The target, bacterial large ribosomal subunit protein uL23: MDLDQVIIKPVITEKSTLIRDKQNKYVFIVDKKADKISIYKAIKNMFNVSPLKINVINVGGKLKRVRYKYGFTSSFKKAVITLKKGDKIAIFEGV

The starting binder, a nanobody: QVQLQESGGGLVQAGGSLRLSCAASGRTSSILSMAWFRQTPGKEREFVAAILMKLDFTLYADSVKGRLTISRGNAKNTVSLQMNVLKPDDTAVYYCAAQSPELRPSGLYWGQGTQVTVSS

Co-folded model of the target and the binder:
């Protein structure tokens, strides 16, 4: 997998902001096929930081009814990236 | 190694619009992201908007969503902040910032700032 295709977008919510501020953790949506090694390399390449820990969460689609039809919502993979003390992805911190 | 120059600030009436611009020069090939911050006297510098250059992905503070828009400028290594429906509370010095791997820990280069004043 090309490293440019691994990280899809950051997750910016009240919850994700809180864990960033308190625990130095950052949340991203990543490609469904990405593994921890590829996510590590992509984060390092994109943001010039070396994660201490990467937790991966697979979120499945939900069956949903719309106008007498059924369809699944999108499934996706989340990565929770923990950085060591002193490392930050500055654009999110507002320093 | 990276210099940032803001422009486009000024005085505008409430409800009006301004377009800020920030041009980066120097070692710009390594810029990972660019952002706008703002500061009023006696307060901390507040995040406004950012663009992740590689993803072309934009981020906004909740207080400005729907009114302010960050985008890449026409010139290389330039970003713009389109400011619509301005309120007196938007009065501040607006700073451009750039993230570069040259700064440790992952710090920001800062511009000199441009004043935006929104009158009633």
């Amino acid at each position: 997998m090309d490293l440019d295709q691994v990280i899809i977008k950051p997750v910016i919510t009240e919850k994700s902001t809180l864990i960033r501020d308190k625990q130095n953790k950052y949340v991203f949506i990543v490609d469904k096929k990405a593994d921890k090694i590829s996510i590590y390399k992509a984060i390092k390449n994109m943001f010039n930081v070396s994660p201490l820990k990467i937790n991966v969460i697979n979120v499945g689609g939900k069956l949903k009814r719309v106008r007498y039809k059924y369809g699944f919502t999108s499934s996706f993979k989340k990565a929770v990236i923990t950085l060591k003390k002193g490392d930050k992805i500055a654009i999110f911190e507002g320093v | 190694q990276v210099q940032l120059q803001e422009s486009g600030g000024g005085l505008v009436q409430a409800g009006g619009s301004l377009r800020l611009s920030c041009a980066a020069s120097g070692r710009t090939s390594s810029i990972l992201s660019m952002a706008w911050f703002r500061q009023t006297p006696g307060k901390e510098r507040e995040f406004v908007a950012a663009i992740l250059m590689k993803l072309d992905f934009t981020l906004y503070a909740d207080s400005v969503k729907g009114r302010l828009t960050i985008s890449r400028g026409n010139a290389k290594n330039t970003v713009s902040l389109q400011m619509n429906v301005l309120k007196p509370d938007d009065t501040a010095v607006y700073y451009c910032a750039a993230q570069s791997p040259e700064l440790r820990p992952s710090g920001l280069y800062w511009g000199q700032g441009t004043q935006v004043t929104v009158s009633s």

The target site includes helical residues D4, N45 to F47 and A90 to F92, strand residues I8 to P10, and loop residues such as I12, N48, K88 and V95. Numbering runs sequentially along each chain. All structures and outcomes are computed, and none has been confirmed by experiment. Each mutant is made from, and compared with, the best so far, called the working design. At first this is the starting nanobody, which the model cannot place on the target with confidence.

Problem: Is L to Q at position 55 expected to enhance or reduce affinity?

Solution: It is expected to reduce it. This CDR2 replacement makes a hydrophobic side chain polar, but neither version docks reliably, so contacts cannot explain the result.

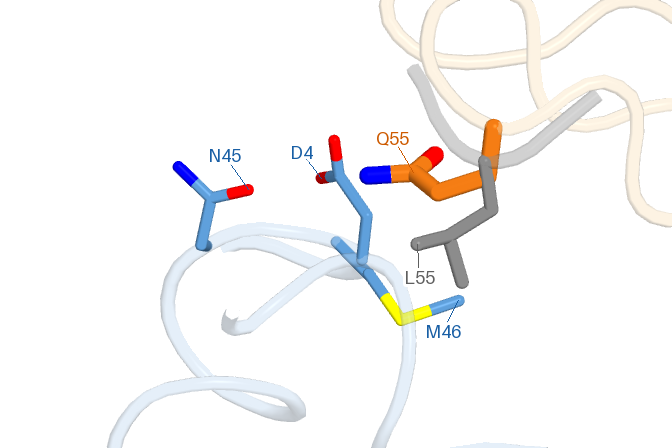
L to Q at position 55 near target D4, N45 and M46, with the old binder overlaid on the new pose (old side chain gray, new orange, target residues blue). Only one of the repeated predictions is pictured each time, with dashes for its possible hydrogen bonds; a bond that most other predictions lack is treated as absent in the text.

Problem: Describe the change in predicted affinity from S to M at position 33, F to Y at position 57 and P to Q at position 101.

Solution: Predicted affinity falls. The replacements span all three CDRs, and with the pose still uncertain, none can be singled out.

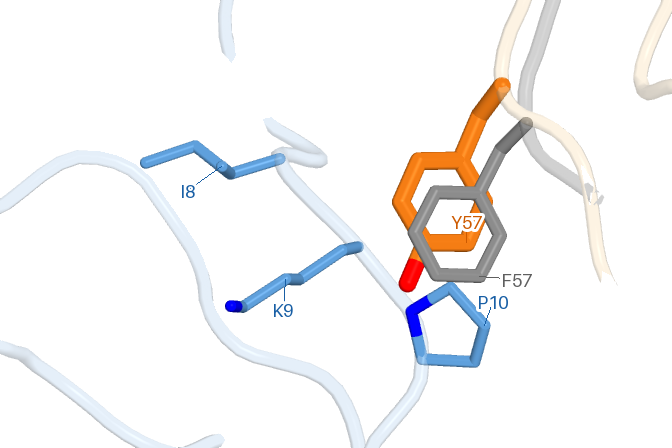
F to Y at position 57, with target I8, K9 and P10.

Problem: Where does the mutant with L to A at position 32, L to R at position 55 and Q to N at position 99 land relative to the working design?

Solution: It is predicted to land below. CDR1 and CDR3 side chains shrink and CDR2 gains a charge, but there is no dependable interface to interpret.

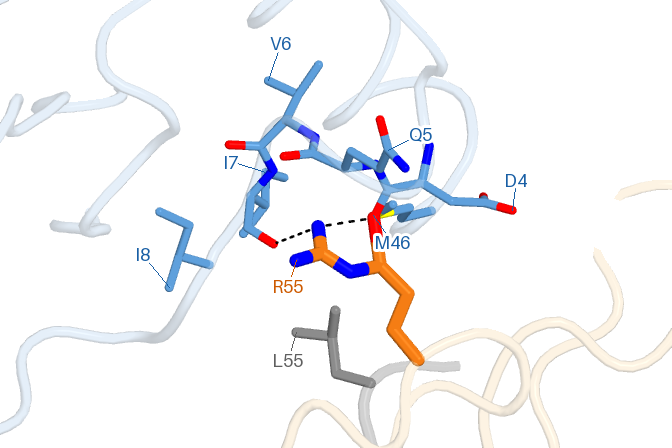
L to R at position 55, with target D4 to I8 and M46.

Problem: Are Q to W at position 99, P to L at position 101 and S to I at position 106 expected to enhance or reduce affinity?

Solution: They are expected to reduce it. CDR3 becomes more hydrophobic, yet the nanobody still finds no clear placement.

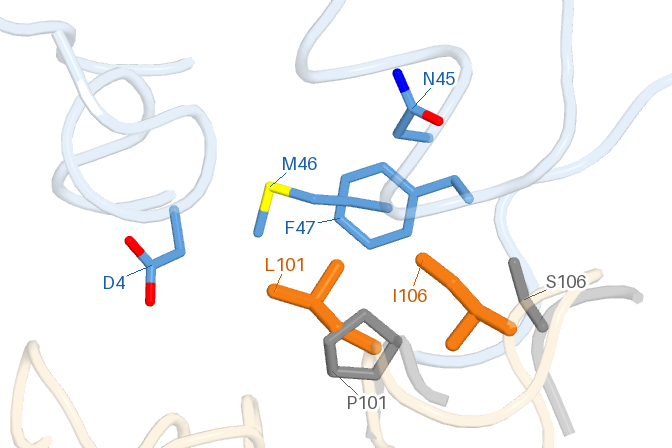
P to L at position 101 and S to I at position 106, old binder overlaid on the new pose, with target D4 and N45 to F47.

Problem: How does predicted affinity respond to A to F at position 35?

Solution: It falls. A methyl group in CDR1 becomes a bulky ring, and docking remains too uncertain to show why that hurts.

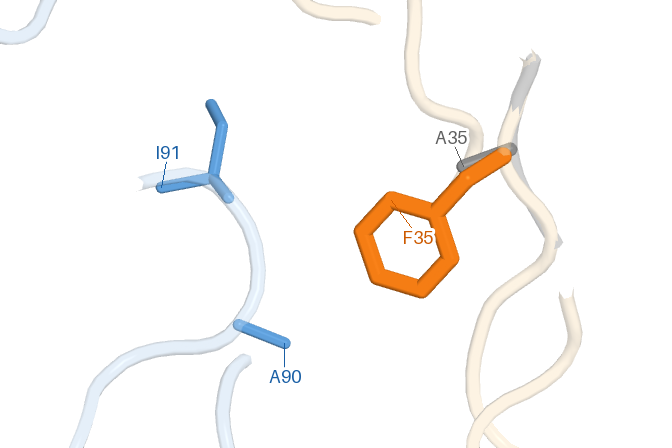
A to F at position 35, old binder overlaid on the new pose, with target A90 and I91.

Problem: Where does G to L at position 107 place the mutant?

Solution: It is predicted above the working design and takes its place. A defined pose now appears, although L107 makes no consistent target contact. Glycine is very flexible, so leucine may help indirectly by steadying CDR3.

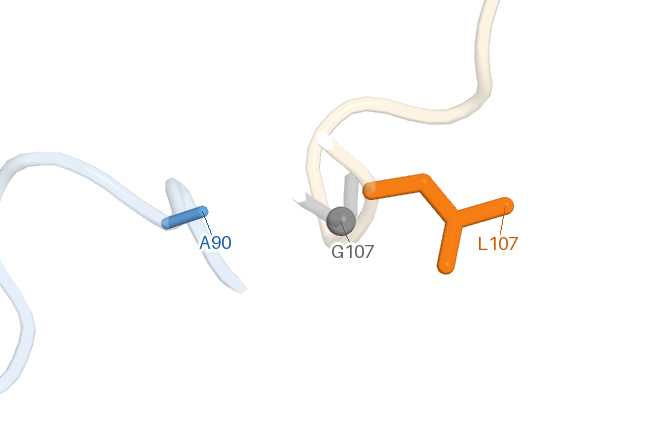
G to L at position 107, with target A90.

Problem: Is L to Y at position 108 expected to strengthen or weaken binding?

Solution: It is expected to weaken it. Both side chains rest against target A90, and binder A50 newly meets target I91. However, binder Q99 and S106 lose hydrogen bonds to the backbone of target F47 and K88, respectively. The larger ring may nudge CDR3 out of alignment.

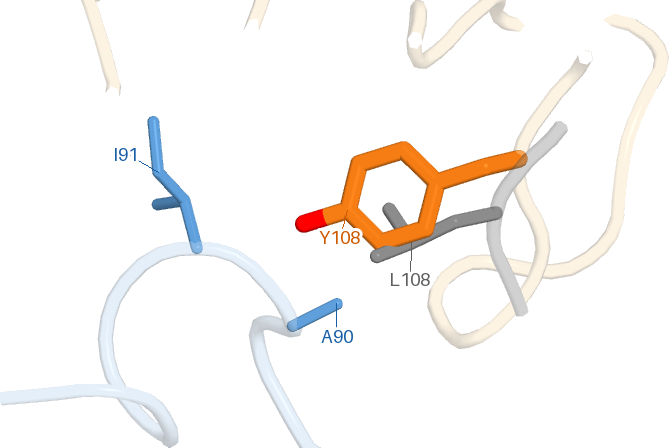
L to Y at position 108, with target A90 and I91.

Problem: Describe the predicted effect on affinity of K to R at position 54, F to Y at position 57 and P to S at position 105.

Solution: Predicted affinity rises, and all three are kept. In CDR2, R54 retains the salt bridge to target D4 while exchanging contact with M46 for a hydrogen bond to N45. Y57 lies against target K9 and P10, as phenylalanine did. In CDR3, S105 gives up proline's contact with target V49, keeps the backbone bond to A90 and adds a hydrogen bond to the K88 backbone. Binder A50 also reaches target I91. The new polar bonds may help, but no replacement is tested alone.

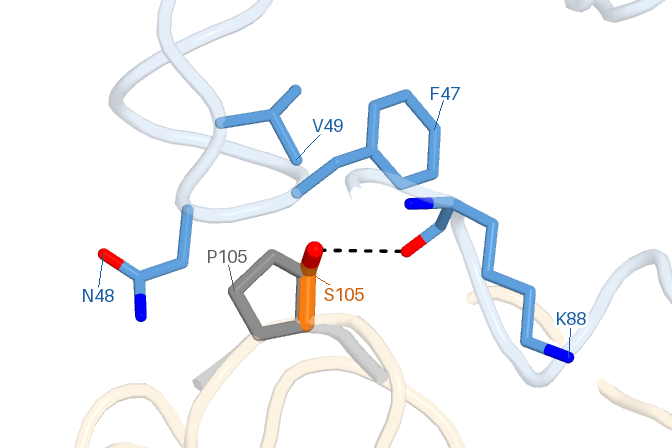
P to S at position 105, with target F47, N48, V49 and K88.

Problem: Where does L to F at position 59 land relative to the working design?

Solution: It is predicted above, and F59 is carried forward. Leucine in this CDR2 position touches target I12 and F92; phenylalanine keeps both and extends to V95. The broader ring probably covers this hydrophobic patch more fully.

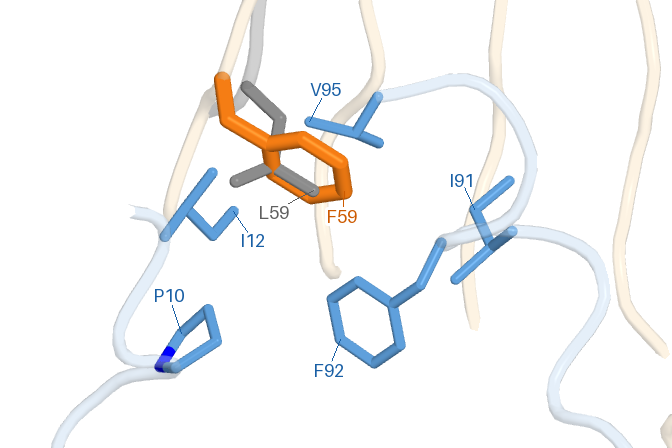
L to F at position 59, with target P10, I12, I91, F92 and V95.

Problem: Is A to R at position 35 expected to enhance or reduce affinity?

Solution: It is expected to reduce it sharply. Alanine sits against target I91, and with arginine the model can no longer place the binder reliably. Since phenylalanine also fared worse here, the spot probably lacks room for large side chains, and a charge would suit I91 poorly.

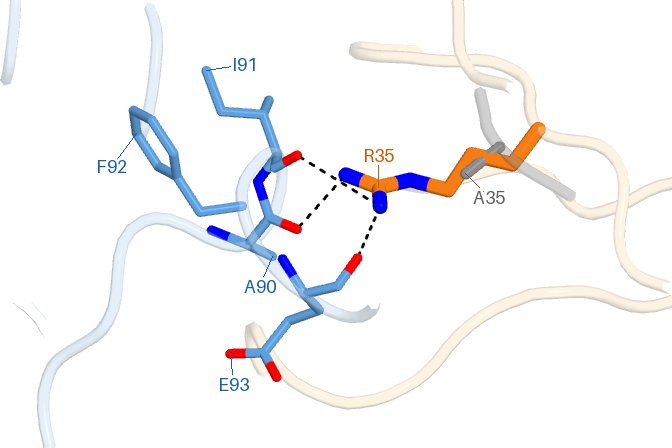
A to R at position 35, with target A90 to E93.

Problem: What happens to predicted affinity with M to F at position 34 and L to V at position 52?

Solution: It falls steeply, and the pose shifts. Position 34 only grazes target I91 either way, while the shorter V52 leaves target P10 and F47 for M46. Binder L32 loses target F47, and the binder's own framework F47 moves from target G94 and V95 to F92. Binder F37 and L55 pick up target G94 and D4, respectively. Shortening residue 52 may loosen a hydrophobic anchor, though F34 could also be responsible.

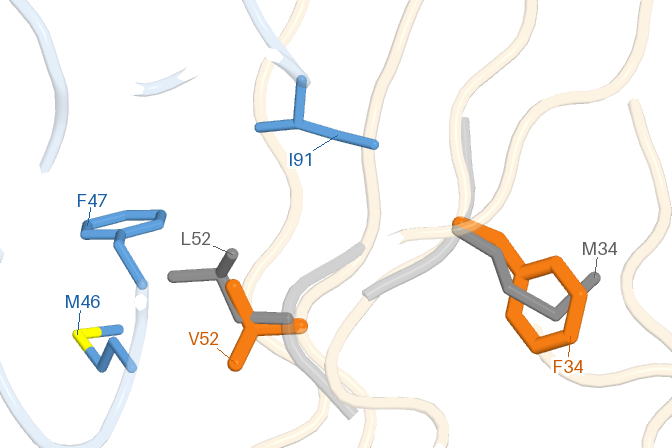
L to V at position 52 and M to F at position 34, old binder overlaid on the new pose, with target M46, F47 and I91.

Problem: Where does the mutant with P to I at position 101 and L to F at position 107 land?

Solution: It is predicted far below the working design. I101 keeps its backbone hydrogen bond to target N48 and adds contact with M46, while position 107 goes from brushing target A90 to brushing I91. The binder shifts: F59 meets target I91 and R104 forms a salt bridge with target D87. But A35 loses target I91, L52 loses target P10, and Q99 loses its bond to the target F47 backbone. Either replacement may reshape CDR3.

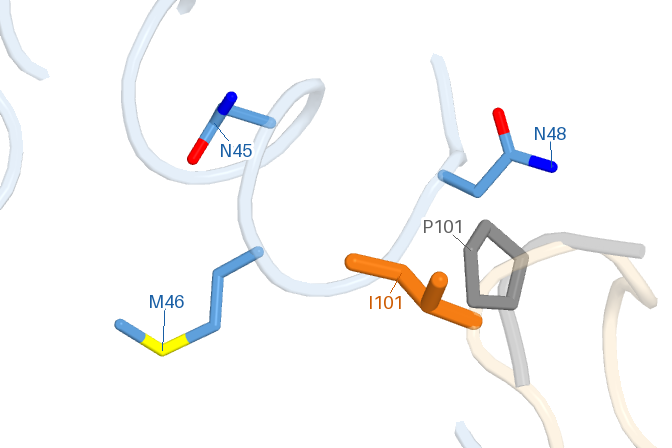
P to I at position 101, with target N45, M46 and N48.

Problem: Is L to G at position 107 expected to enhance or reduce affinity?

Solution: It is expected to reduce it greatly. Both residues merely skim target A90, but neighboring S106 loses its backbone bond to target K88. New contacts from binder F59 to target I91 and binder P101 to target N48 do not compensate. This supports the inference that L107 holds the loop in shape.

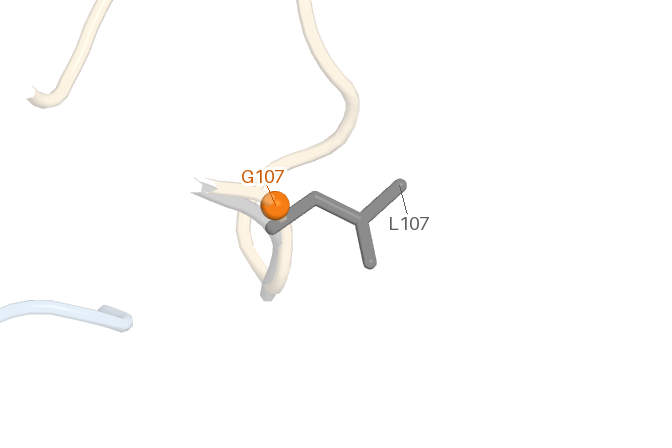
L to G at position 107, with no target residue near enough to draw.

Problem: Describe the change in predicted affinity from Y to G at position 57, L to E at position 103 and L to I at position 107.

Solution: It drops sharply, and no reliable pose remains. Glycine removes the ring that covered target K9 and P10. Glutamate adds charge where the L103 backbone bonded to target N48, and isoleucine branches differently from L107. Any of these could contribute.

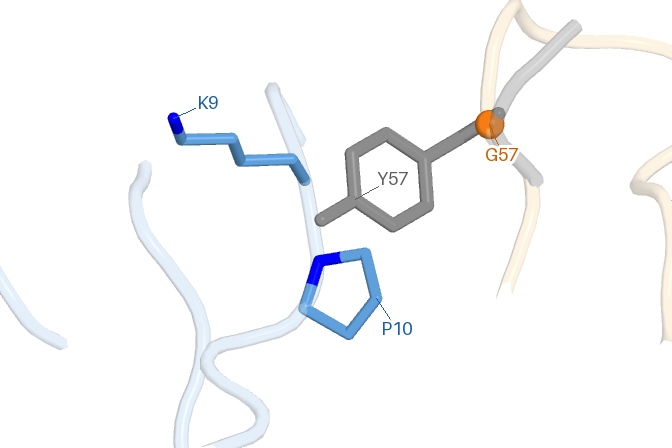
Y to G at position 57, mutant overlaid on the earlier pose, with target K9 and P10.

Problem: Where do A to L at position 50 and L to I at position 55 place the mutant?

Solution: It is predicted above the working design, and both are kept. The longer L50 contacts target F92 instead of I91, while I55 keeps target M46 and releases I7. Binder Q99 now also leans on target F47, and L108 on target I91, although F59 loses target F92 and binder F47 loses target G94. The hydrophobic surfaces may fit better overall, but the two CDR2 replacements cannot be judged separately.

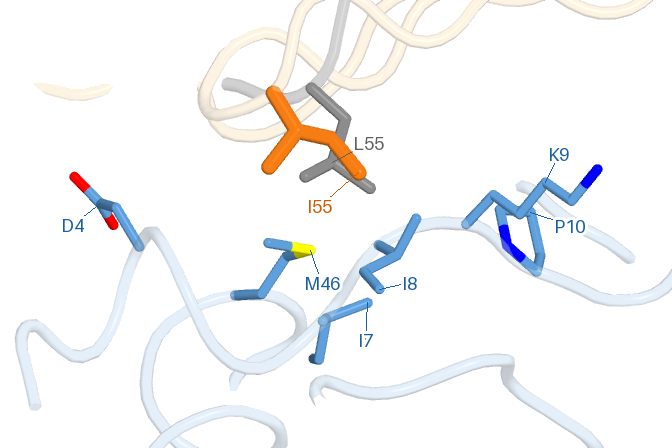
L to I at position 55, with target D4, I7 to P10 and M46.

Problem: Is L to Y at position 52 expected to strengthen or weaken binding?

Solution: It is expected to weaken it greatly. Leucine nestles among target P10, F47 and F92, whereas tyrosine leaves the placement uncertain. With the valine mutant also faring badly, this suggests a pocket that fits leucine closely.

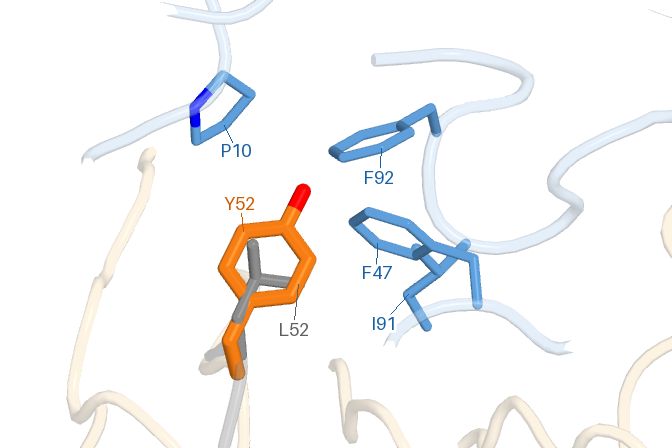
L to Y at position 52, mutant overlaid on the earlier pose, with target P10, F47, I91 and F92.

Problem: How does predicted affinity respond to R to H at position 54, I to R at position 55 and S to F at position 105?

Solution: It falls steeply, and docking becomes unreliable. Histidine is shorter and mostly neutral, a poor substitute in the salt bridge to target D4. Arginine puts charge where I55 met target M46, and phenylalanine lacks the hydroxyl that S105 could offer the target K88 backbone. Their individual effects are unknown.

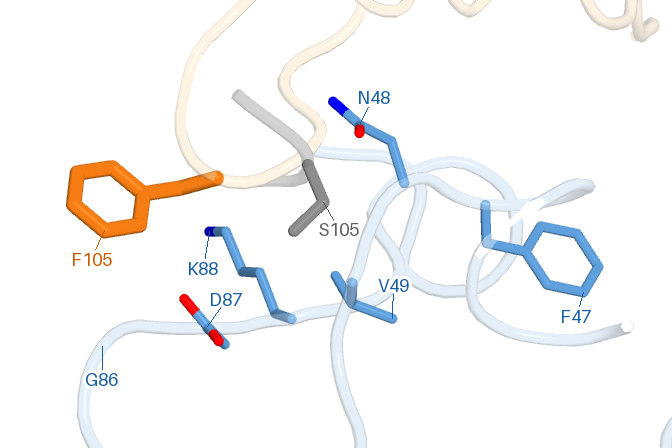
S to F at position 105, with target F47 to V49 and G86 to K88.

The best design overall carries L50, R54, I55, Y57, F59, S105 and L107. It is predicted to bind far better than the start, with a confidently modelled interface.

Its sequence: QVQLQESGGGLVQAGGSLRLSCAASGRTSSILSMAWFRQTPGKEREFVALILMRIDYTFYADSVKGRLTISRGNAKNTVSLQMNVLKPDDTAVYYCAAQSPELRSSLLYWGQGTQVTVSS

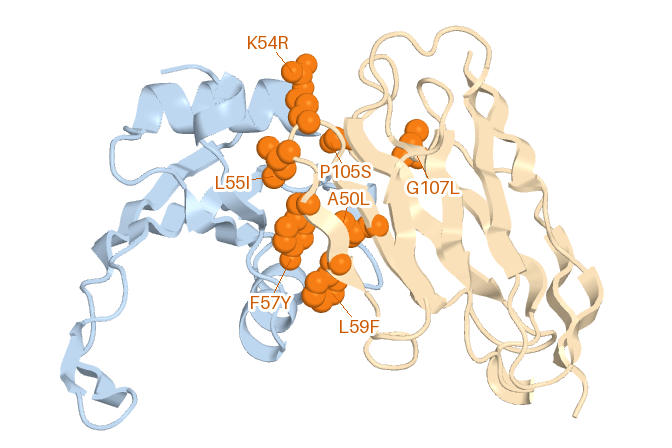
The final complex, target pale blue and binder pale orange, with side chains that differ from the start as orange spheres.

The predictions favor a largely hydrophobic CDR2: leucines at 50 and 52 against target F92, with L52 also meeting P10 and F47, isoleucine at 55 against M46, and aromatic rings at 57 over K9 and P10 and at 59 over I12 and V95. A long, positive side chain at 54 pairs with target D4. In CDR1, L32 meets target F47, while the small S33 and A35 lie against I91.

In CDR3, they favor a loop shaped for hydrogen bonding: Q99 to the target F47 backbone, the backbones of 101 and 103 to N48, and serines 105 and 106 along the backbone around K88 and A90. L108 covers target A90 and I91, and L107 appears to support the loop. The models argue against bulk at 35, tyrosine at 52 or 108, glycine at 107 and, less certainly, polar side chains at 55.